How can a small protein cover a patch of greasy side chains while also suiting the charges around it? That is the problem posed by this site on the putative bacterial acetoin utilization protein AcuB, where helices display leucines, a tryptophan and a tyrosine beside arginines, a lysine and an aspartate.

The target sequence is: MELSIADIMVTRVVTVEMDDRLQLVKEIFDQASFHHLPVVDEDGTLSGMLSERDLLRAISPHIGAIGETNRDQETLLKRVHQVMTREPVTIAPHKSLDDASLLMLEYSIGSLPVLEDGKLVGIITWKDLLRAYSHLGRRP

The starting minibinder, 64 residues long, is: SIEDLKEMLEMAEEIIKNLRRRLREAPGPDPSLEMQLDIIKAMHRMIFEKYEEEVEEEEEEEEQ

Folding the sequences together gives this model.
């Protein structure tokens, strides 16, 4: 039996919208174990991707530190669309684990939004793929 | 994080050991299994490079 992306992807995906502010993104990443956020519109259409690294590059390094100023805090007022990756690489749910792995290797990326008919239906990461490969190699 | 990358490296290393064992036990050539081994080895290399970058960045921050 061959596993597909649909069999292993995370389907309860936290998302943000293009007009959200980076303050919200920071709050999400501060409490989450994941490091990337799909950016969707009201219809669920994917507009982009935003990583925790993208956030950290866009905001002041002084936030939360001694010497933080109001100007530093204002960097959190930037909007998601100002920093997101547009036209991210994606994958369809019927594709194989090898397909996803090769795509991640080709583009040097660690996560793929899963689209069906232009709508976000899931997300898959390196860790998800490795976990799945590990289970396929397991002996009774 | 550095710890997450370590976990992924350990998983990839275990998968590699399993694929190598299966190739040794196979009755003949298995191109599909060889391709999976190549994929996991490439993933391990990419994760290791990311891990080294994060360790280097942490060391630079501590020096300042």
């Amino acid at each position: 039996m061959e596993l597909s992306i649909a069999d292993i992807m995370v389907t309860r995906v936290v998302t943000v919208e293009m007009d959200d502010r980076l303050q919200l993104v920071k709050e999400i990443f501060d409490q989450a174990s994941f490091h990337h956020l799909p950016v969707v519109d009201e219809d669920g259409t994917l507009s982009g991707m935003l990583s925790e690294r993208d956030l950290l590059r866009a905001i002041s390094p002084h936030i939360g530190a001694i010497g933080e100023t109001n100007r530093d805090q204002e960097t959190l007022l930037k909007r998601v669309h100002q920093v997101m990756t547009r036209e991210p690489v994606t994958i369809a749910p019927h594709k194989s684990l090898d397909d996803a792995s090769l795509l991640m290797l080709e583009y040097s990326i660690g996560s793929l939004p899963v689209l069906e008919d232009g709508k976000l239906v899931g997300i898959i990461t390196w860790k998800d793929l490795l976990r799945a490969y590990s289970h396929l190699g397991r002996r009774p | 994080s550095i710890e997450d990358l370590k976990e992924m490296l350990e998983m990839a290393e275990e998968i590699i050991k399993n694929l190598r064992r299966r190739l040794r036990e196979a009755p003949g050539p298995d191109p599909s299994l060889e391709m999976q081994l190549d994929i996991i080895k490439a993933m391990h290399r990419m994760i290791f490079e990311k891990y080294e970058e994060e360790v280097e960045e942490e060391e630079e921050e501590e020096e300042q």

Every structure here is a prediction, and every verdict on binding is drawn from those models without any measurement. Each mutant is built from and compared with the reference, meaning the best design so far, and swaps are always in the binder.

At the start, the binder's first helix lays M8, M11 and I15 along the target stretch from W126 to S134. Its second helix sets I39, A42, M43 and M46 against a surface that includes target L102 and L105.

What happens with D4Y in the first helix and Q36H in the second? The pair is predicted to be deleterious. Binder D4 forms a hydrogen bond with target H35 and a salt bridge with target K127, whereas the uncharged tyrosine only rests against H35. Binder H36 gains a hydrogen bond to target D98, and binder M11 shifts from target K127 to R131. The lost polar contacts may outweigh the new ones, but neither swap is tested alone.

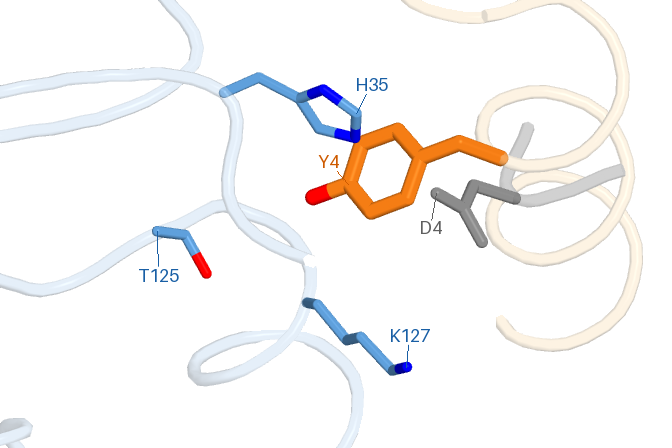
D4Y is shown with target H35, T125 and K127, with the old side chain in gray, the new one in orange and target residues in blue. These views use one predicted model apiece and draw its polar contacts as dashes; the text counts only contacts that most of the models share.

How does the binder fare with M8N, A12M, E25T and E57H? This mutant is predicted to be strongly deleterious. It cannot be placed reliably on the target, so only the old contacts offer clues. Binder M8 lies against target W126, K127 and L130, a largely nonpolar surface that probably suits asparagine poorly. Binder E25 and E57 supply salt bridges to target R139 and R53, and both charges are removed.

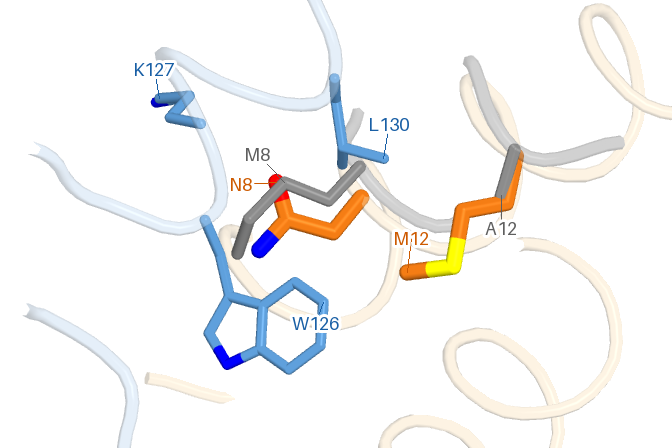
M8N and A12M are shown with target W126, K127 and L130.

What follows from combining M11N with E57R? The predicted effect is deleterious. Binder M11 covers target K127 and L130, but the shorter, polar asparagine only grazes L130. In the second helix, E57R reverses a charge and ends the salt bridge to target R53. Either loss could account for the result.

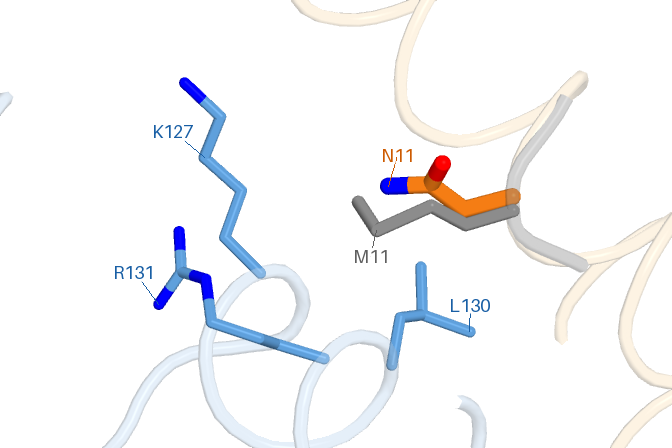
M11N appears beside target K127, L130 and R131.

Suppose the swaps are D4N, A12Q, Q36N and K50Y: what then? They are predicted to be strongly deleterious, and no dependable bound arrangement emerges. Binder K50 sits near the like charge of target R53, so removing its charge might seem harmless, but tyrosine adds a bulky ring. Glutamine could also crowd the spot where binder A12 brushes target L130. Without new contacts to inspect, these remain guesses.

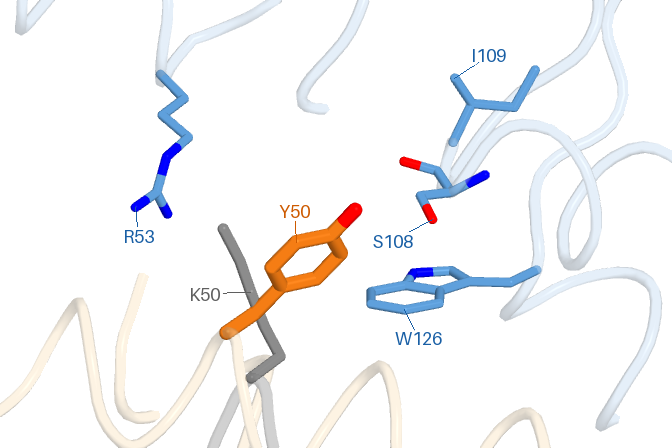
K50Y is drawn among target R53, S108, I109 and W126.

What does D4N do when its partner is R21A? This mutant is predicted to be neutral, leaving the reference unchanged. Binder N4 offers target K127 a hydrogen bond in place of the salt bridge. Alanine at binder position 21 gives up a contact with target R139, but also relieves a pairing of positive charges, so these changes may roughly balance. D4N alone is therefore unlikely to explain the previous mutant.

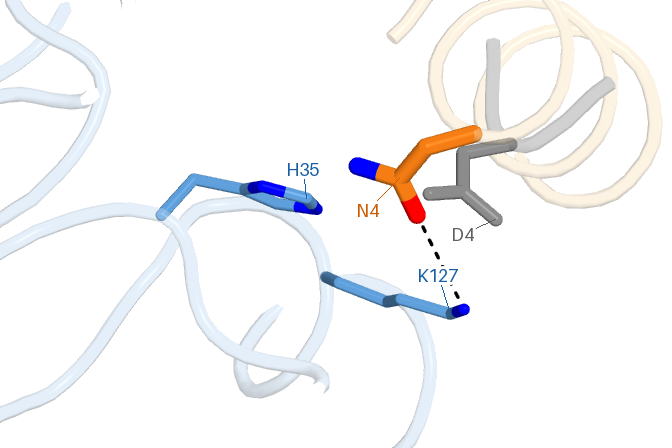
D4N is shown next to target H35 and K127.

How do D4T, I15Y, I47F and K50I compare with the reference? The set is predicted to be strongly deleterious, with no trustworthy placement on the target. In the reference, binder I15 fits against target L130, Y133 and S134, and binder I47 meets target W126. Aromatic rings may be too large for these places, although the other swaps could contribute.

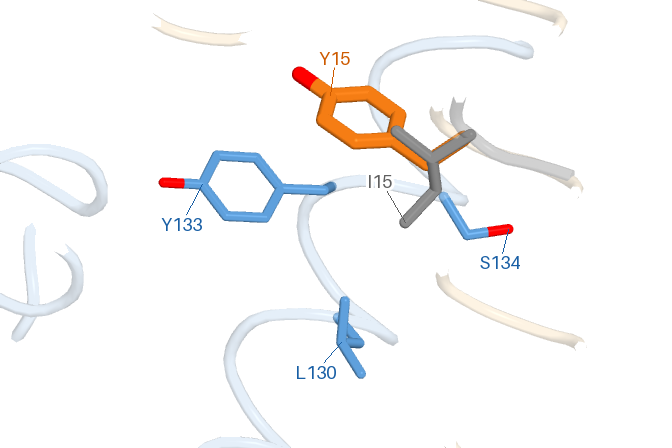
I15Y appears with target L130, Y133 and S134.

What is the effect of S1K, at the binder's amino terminus, together with K50L? The prediction is neutral, and the reference stays. Binder S1 only skims target H35, and the lysine finds no lasting partner. K50L removes a positive charge near target R53, but binder E57 loses its bridge to that arginine and binder I47 leaves target W126. Any electrostatic relief may be offset by those losses.

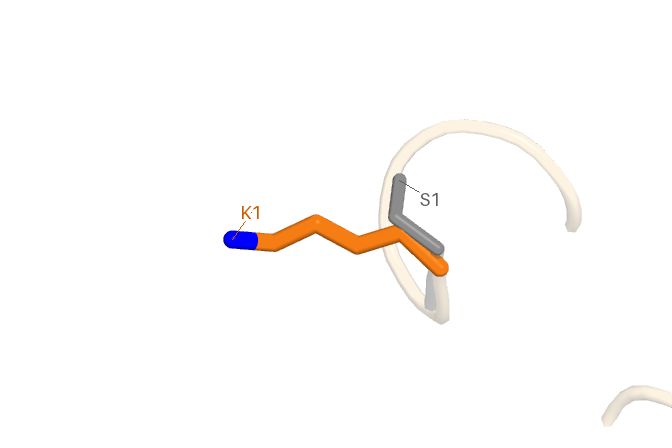
S1K is shown with no target residue near enough to draw.

Where do M8L, N18R, I39V and I40L leave the design? Together they are predicted to be strongly deleterious. Binder L8 keeps target K127 and L130 but misses W126. Binder I39 sits firmly on target D98 and L102, while the smaller valine makes only glancing contacts. Binder L40 still meets target Y133, binder R18 adds little contact, and the salt bridge from binder D4 disappears. Looser packing on both helices is a plausible cause.

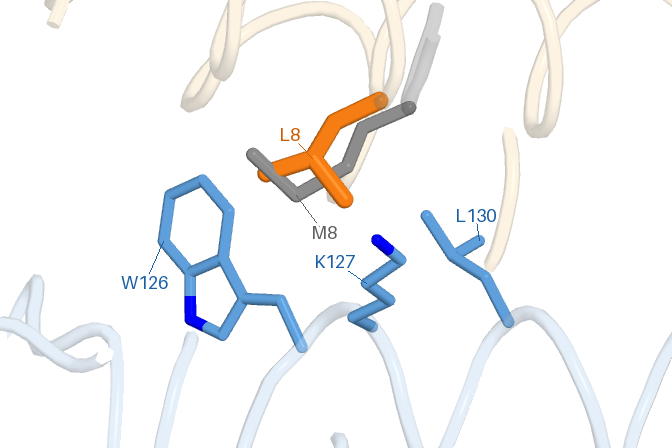
M8L is drawn with target W126, K127 and L130.

What comes of D4E, E7M, I39M and E54Y? A strongly deleterious effect is predicted. Binder M39 spreads over more of the target, adding S101 and L105, while binder Y54 finds no partner. Binder E4 keeps the bridge to target K127 but lacks the hydrogen bond to target H35. E7M removes another bridge to K127, and binder E57 parts from target R53. The added packing apparently cannot make up for the polar losses.

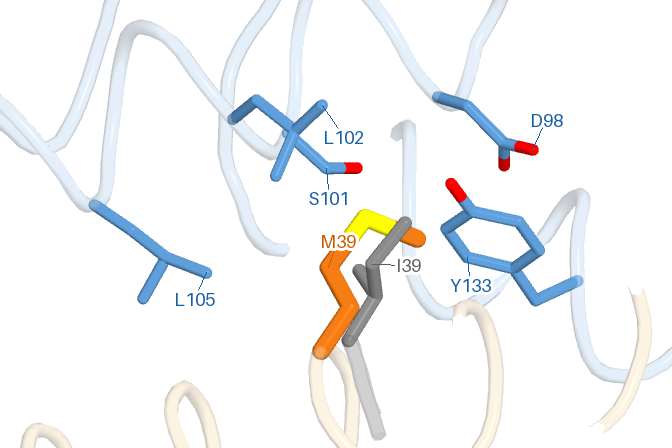
I39M is shown among target D98, S101, L102, L105 and Y133.

How does a mutant carrying L5Y and E60A behave? It is predicted to be beneficial and becomes the reference, so both swaps carry forward. Binder L5, in the first helix, has no stable target contact, while tyrosine just reaches target W126. Position 60 stays out of contact either way, and binder K50 is no longer close to target R53. An aromatic neighbour for the tryptophan and less repulsion may help, but such modest changes do not fully explain the gain.

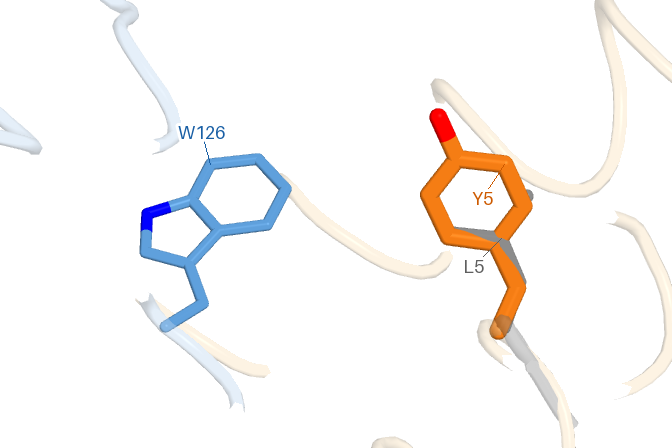
L5Y appears beside target W126.

What do E7D and M43Y do to this reference? They are predicted to be deleterious. The shorter aspartate at binder position 7 no longer reaches target K127. Binder M43 nestles among target L105, L129 and L130; tyrosine keeps L105 but trades the others for target W126 and S101, hydrogen bonding to the serine's backbone. Neighbouring binder M46 loses target L105 and S108, which suggests that the rigid ring disturbs the local fit.

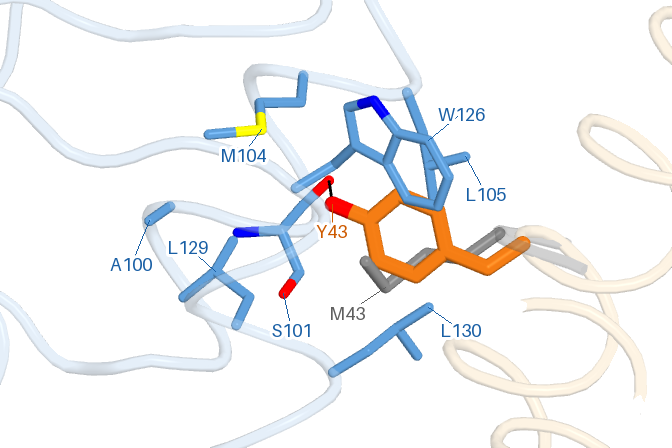
M43Y is drawn with target A100, S101, M104, L105, W126, L129 and L130.

What about D4F, M8L, M46L and K50S? This combination is predicted to be deleterious. Binder F4 leans on target H35 without the aspartate's polar bonds. Binder L8 misses target W126, while binder L46 keeps that tryptophan but loses target L105 and S108. Binder K50 lies against W126 in this reference, and serine hardly reaches it. Contacts thin at every swapped position, so no single swap can take the blame.

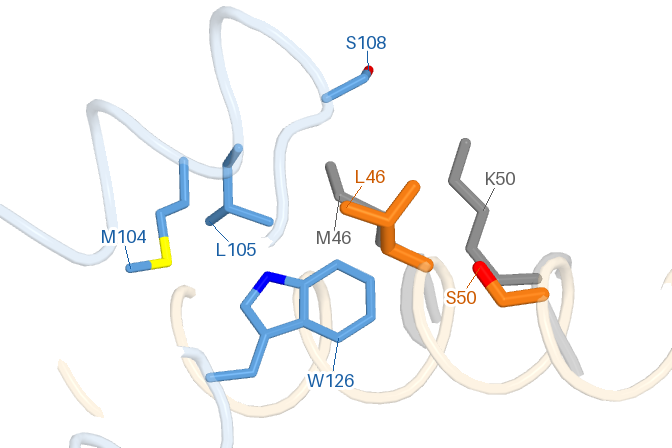
M46L and K50S are shown with target M104, L105, S108 and W126.

How does the design respond to R22L and I47L? The response is predicted to be neutral, and neither swap is kept. Binder position 22 touches the target only lightly, near G137, with either side chain. Leucine at binder position 47 meets target W126 as isoleucine does, probably because their size and greasiness match. Binder M43 loses target L129 without an evident net cost.

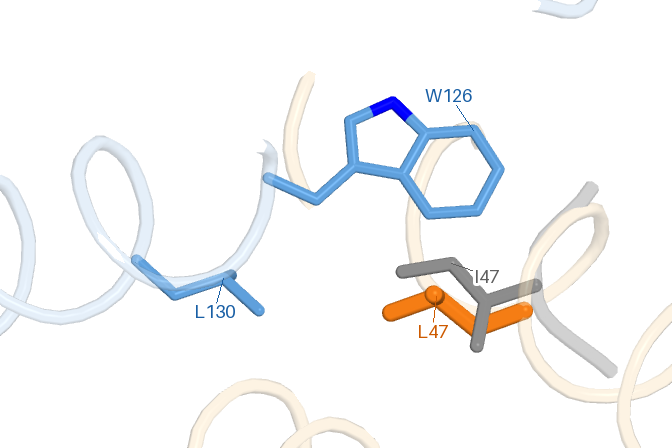
I47L appears with target W126 and L130.

What results from D4N, E14A, R21H and M43V? This mutant is predicted to be neutral, so the reference stands. Binder V43 stays on target L105 and exchanges target L129 and L130 for W126. Binder N4 again hydrogen bonds to target K127, position 21 makes no lasting contact, and E14A removes a salt bridge to target R138. That bridge seems dispensable here, and a smaller nonpolar residue at 43 seems tolerable, even though binder I47 and K50 lose W126.

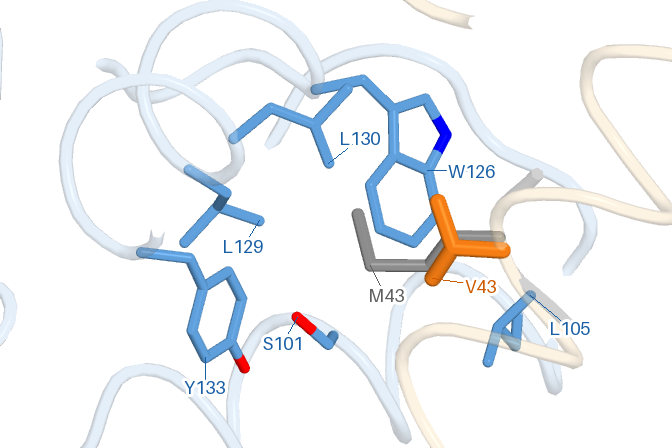
M43V is drawn among target S101, L105, W126, L129, L130 and Y133.

What if the swaps are E14D, Q36H, D38G and H44K? The outcome is predicted to be deleterious. Binder D14 loses the bridge to target R138, though the previous mutant tolerates that loss. Binder Q36 rests on target Y133, whereas histidine hydrogen bonds to target D98. Binder positions 38 and 44 have no stable target contact before or after, but glycine tends to destabilize helices, so part of the cost may lie within the binder itself.

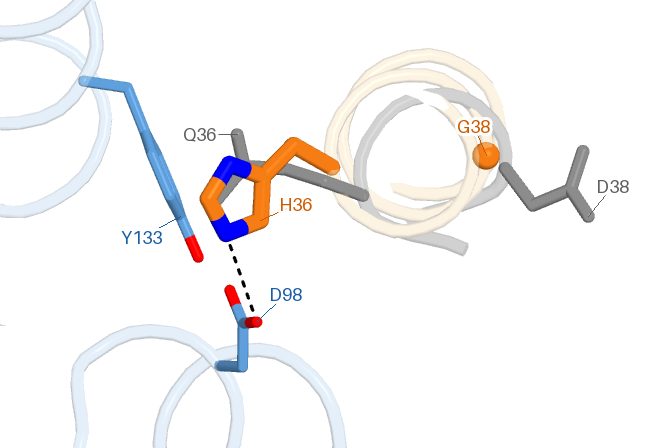
Q36H and D38G are shown with target D98 and Y133.

How do M8L, M35R, M46L and E61A fare together? They are predicted to be beneficial, and all four pass into the new reference. Here binder L8 retains target W126, K127 and L130, and binder L46 retains target L105, S108 and W126. Binder Y5 and M43 also settle onto W126, although binder D4 loses its salt bridge. Binder position 35 trades a light touch on target L102 for one on target D98, whose charge may suit arginine, and A61 makes no contact. Closer packing around the tryptophan is a plausible explanation, but no swap is isolated. Both leucines also occur in deleterious mutants, so their fit appears to depend on context.

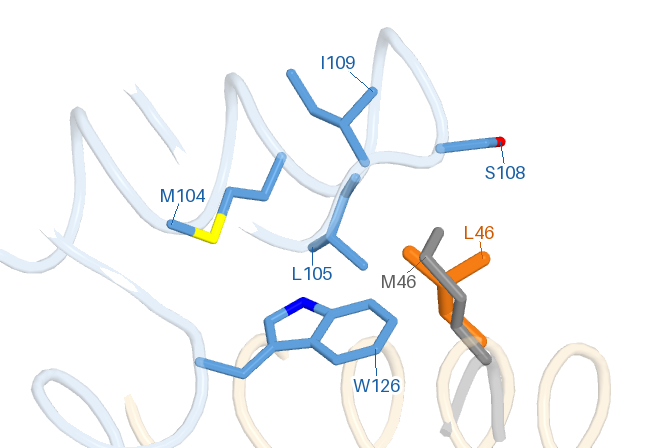
M46L appears among target M104, L105, S108, I109 and W126.

What happens when I15H and L46Y are added? The pair is predicted to be strongly deleterious and is not kept. Binder H15 hydrogen bonds to the backbone of target Y133 but gives up target L130 and S134. Binder Y46 bonds to the backbone of target S108 but leaves target L105. Binder Y5 and L8 also come away from target W126. The new hydrogen bonds seem a poor exchange for covering these nonpolar side chains.

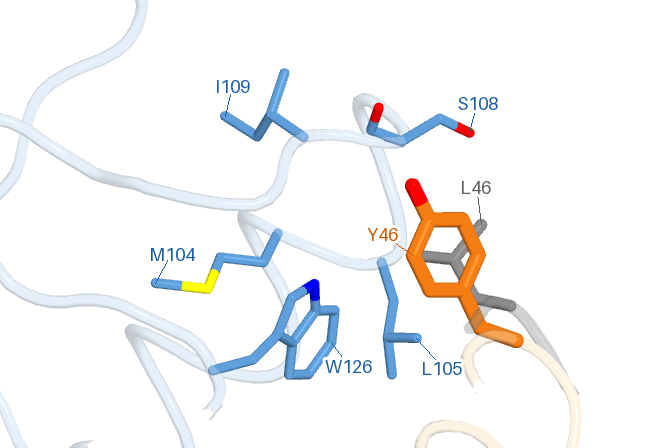
L46Y is drawn with target M104, L105, S108, I109 and W126.

The best design overall carries L5Y, M8L, M35R, M46L, E60A and E61A. It is predicted to bind better than the start, and its interface is modelled with confidence.

Its sequence is: SIEDYKELLEMAEEIIKNLRRRLREAPGPDPSLERQLDIIKAMHRLIFEKYEEEVEEEEAAEEQ

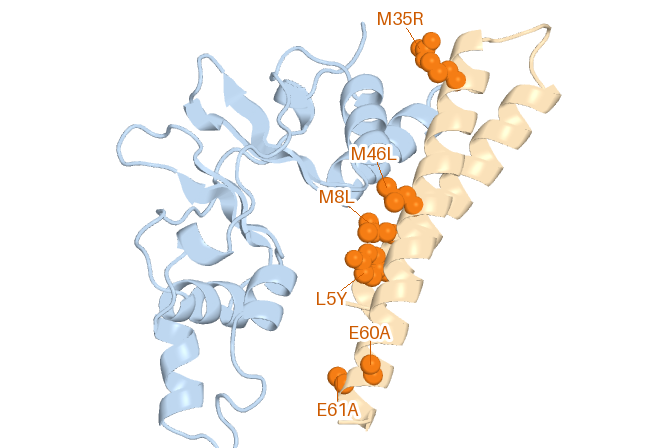
The whole final complex is shown with the target in pale blue, the binder in pale orange and the side chains that differ from the start as orange spheres.

For this target, the predictions favor a continuous nonpolar face over target L105, W126, L130 and Y133. The binder's first helix supplies Y5, L8, M11, a small A12 and I15, and its second supplies I39, I40, A42, M43, L46 and I47. Aliphatic side chains and methionine suit the middle of this face, with tyrosine at position 5 reaching the tryptophan. Around it, the predictions favor partners for the target's polar and basic residues: a small hydrogen-bonding residue at binder position 4, glutamate at 7 for target K127, and glutamates at 54 and 57 for target R53, with binder E57 also reaching target R57.

The cautions are less certain, because every swap comes in company. The predictions disfavor mutants with rings at binder positions 4, 15, 43 or 46, asparagine at 8 or 11, larger residues at 12, glycine within the second helix, or replacements for the glutamates at 7 and 57. Across the central face, they favor keeping the target's leucines and tryptophan covered over trading that cover for a hydrogen bond.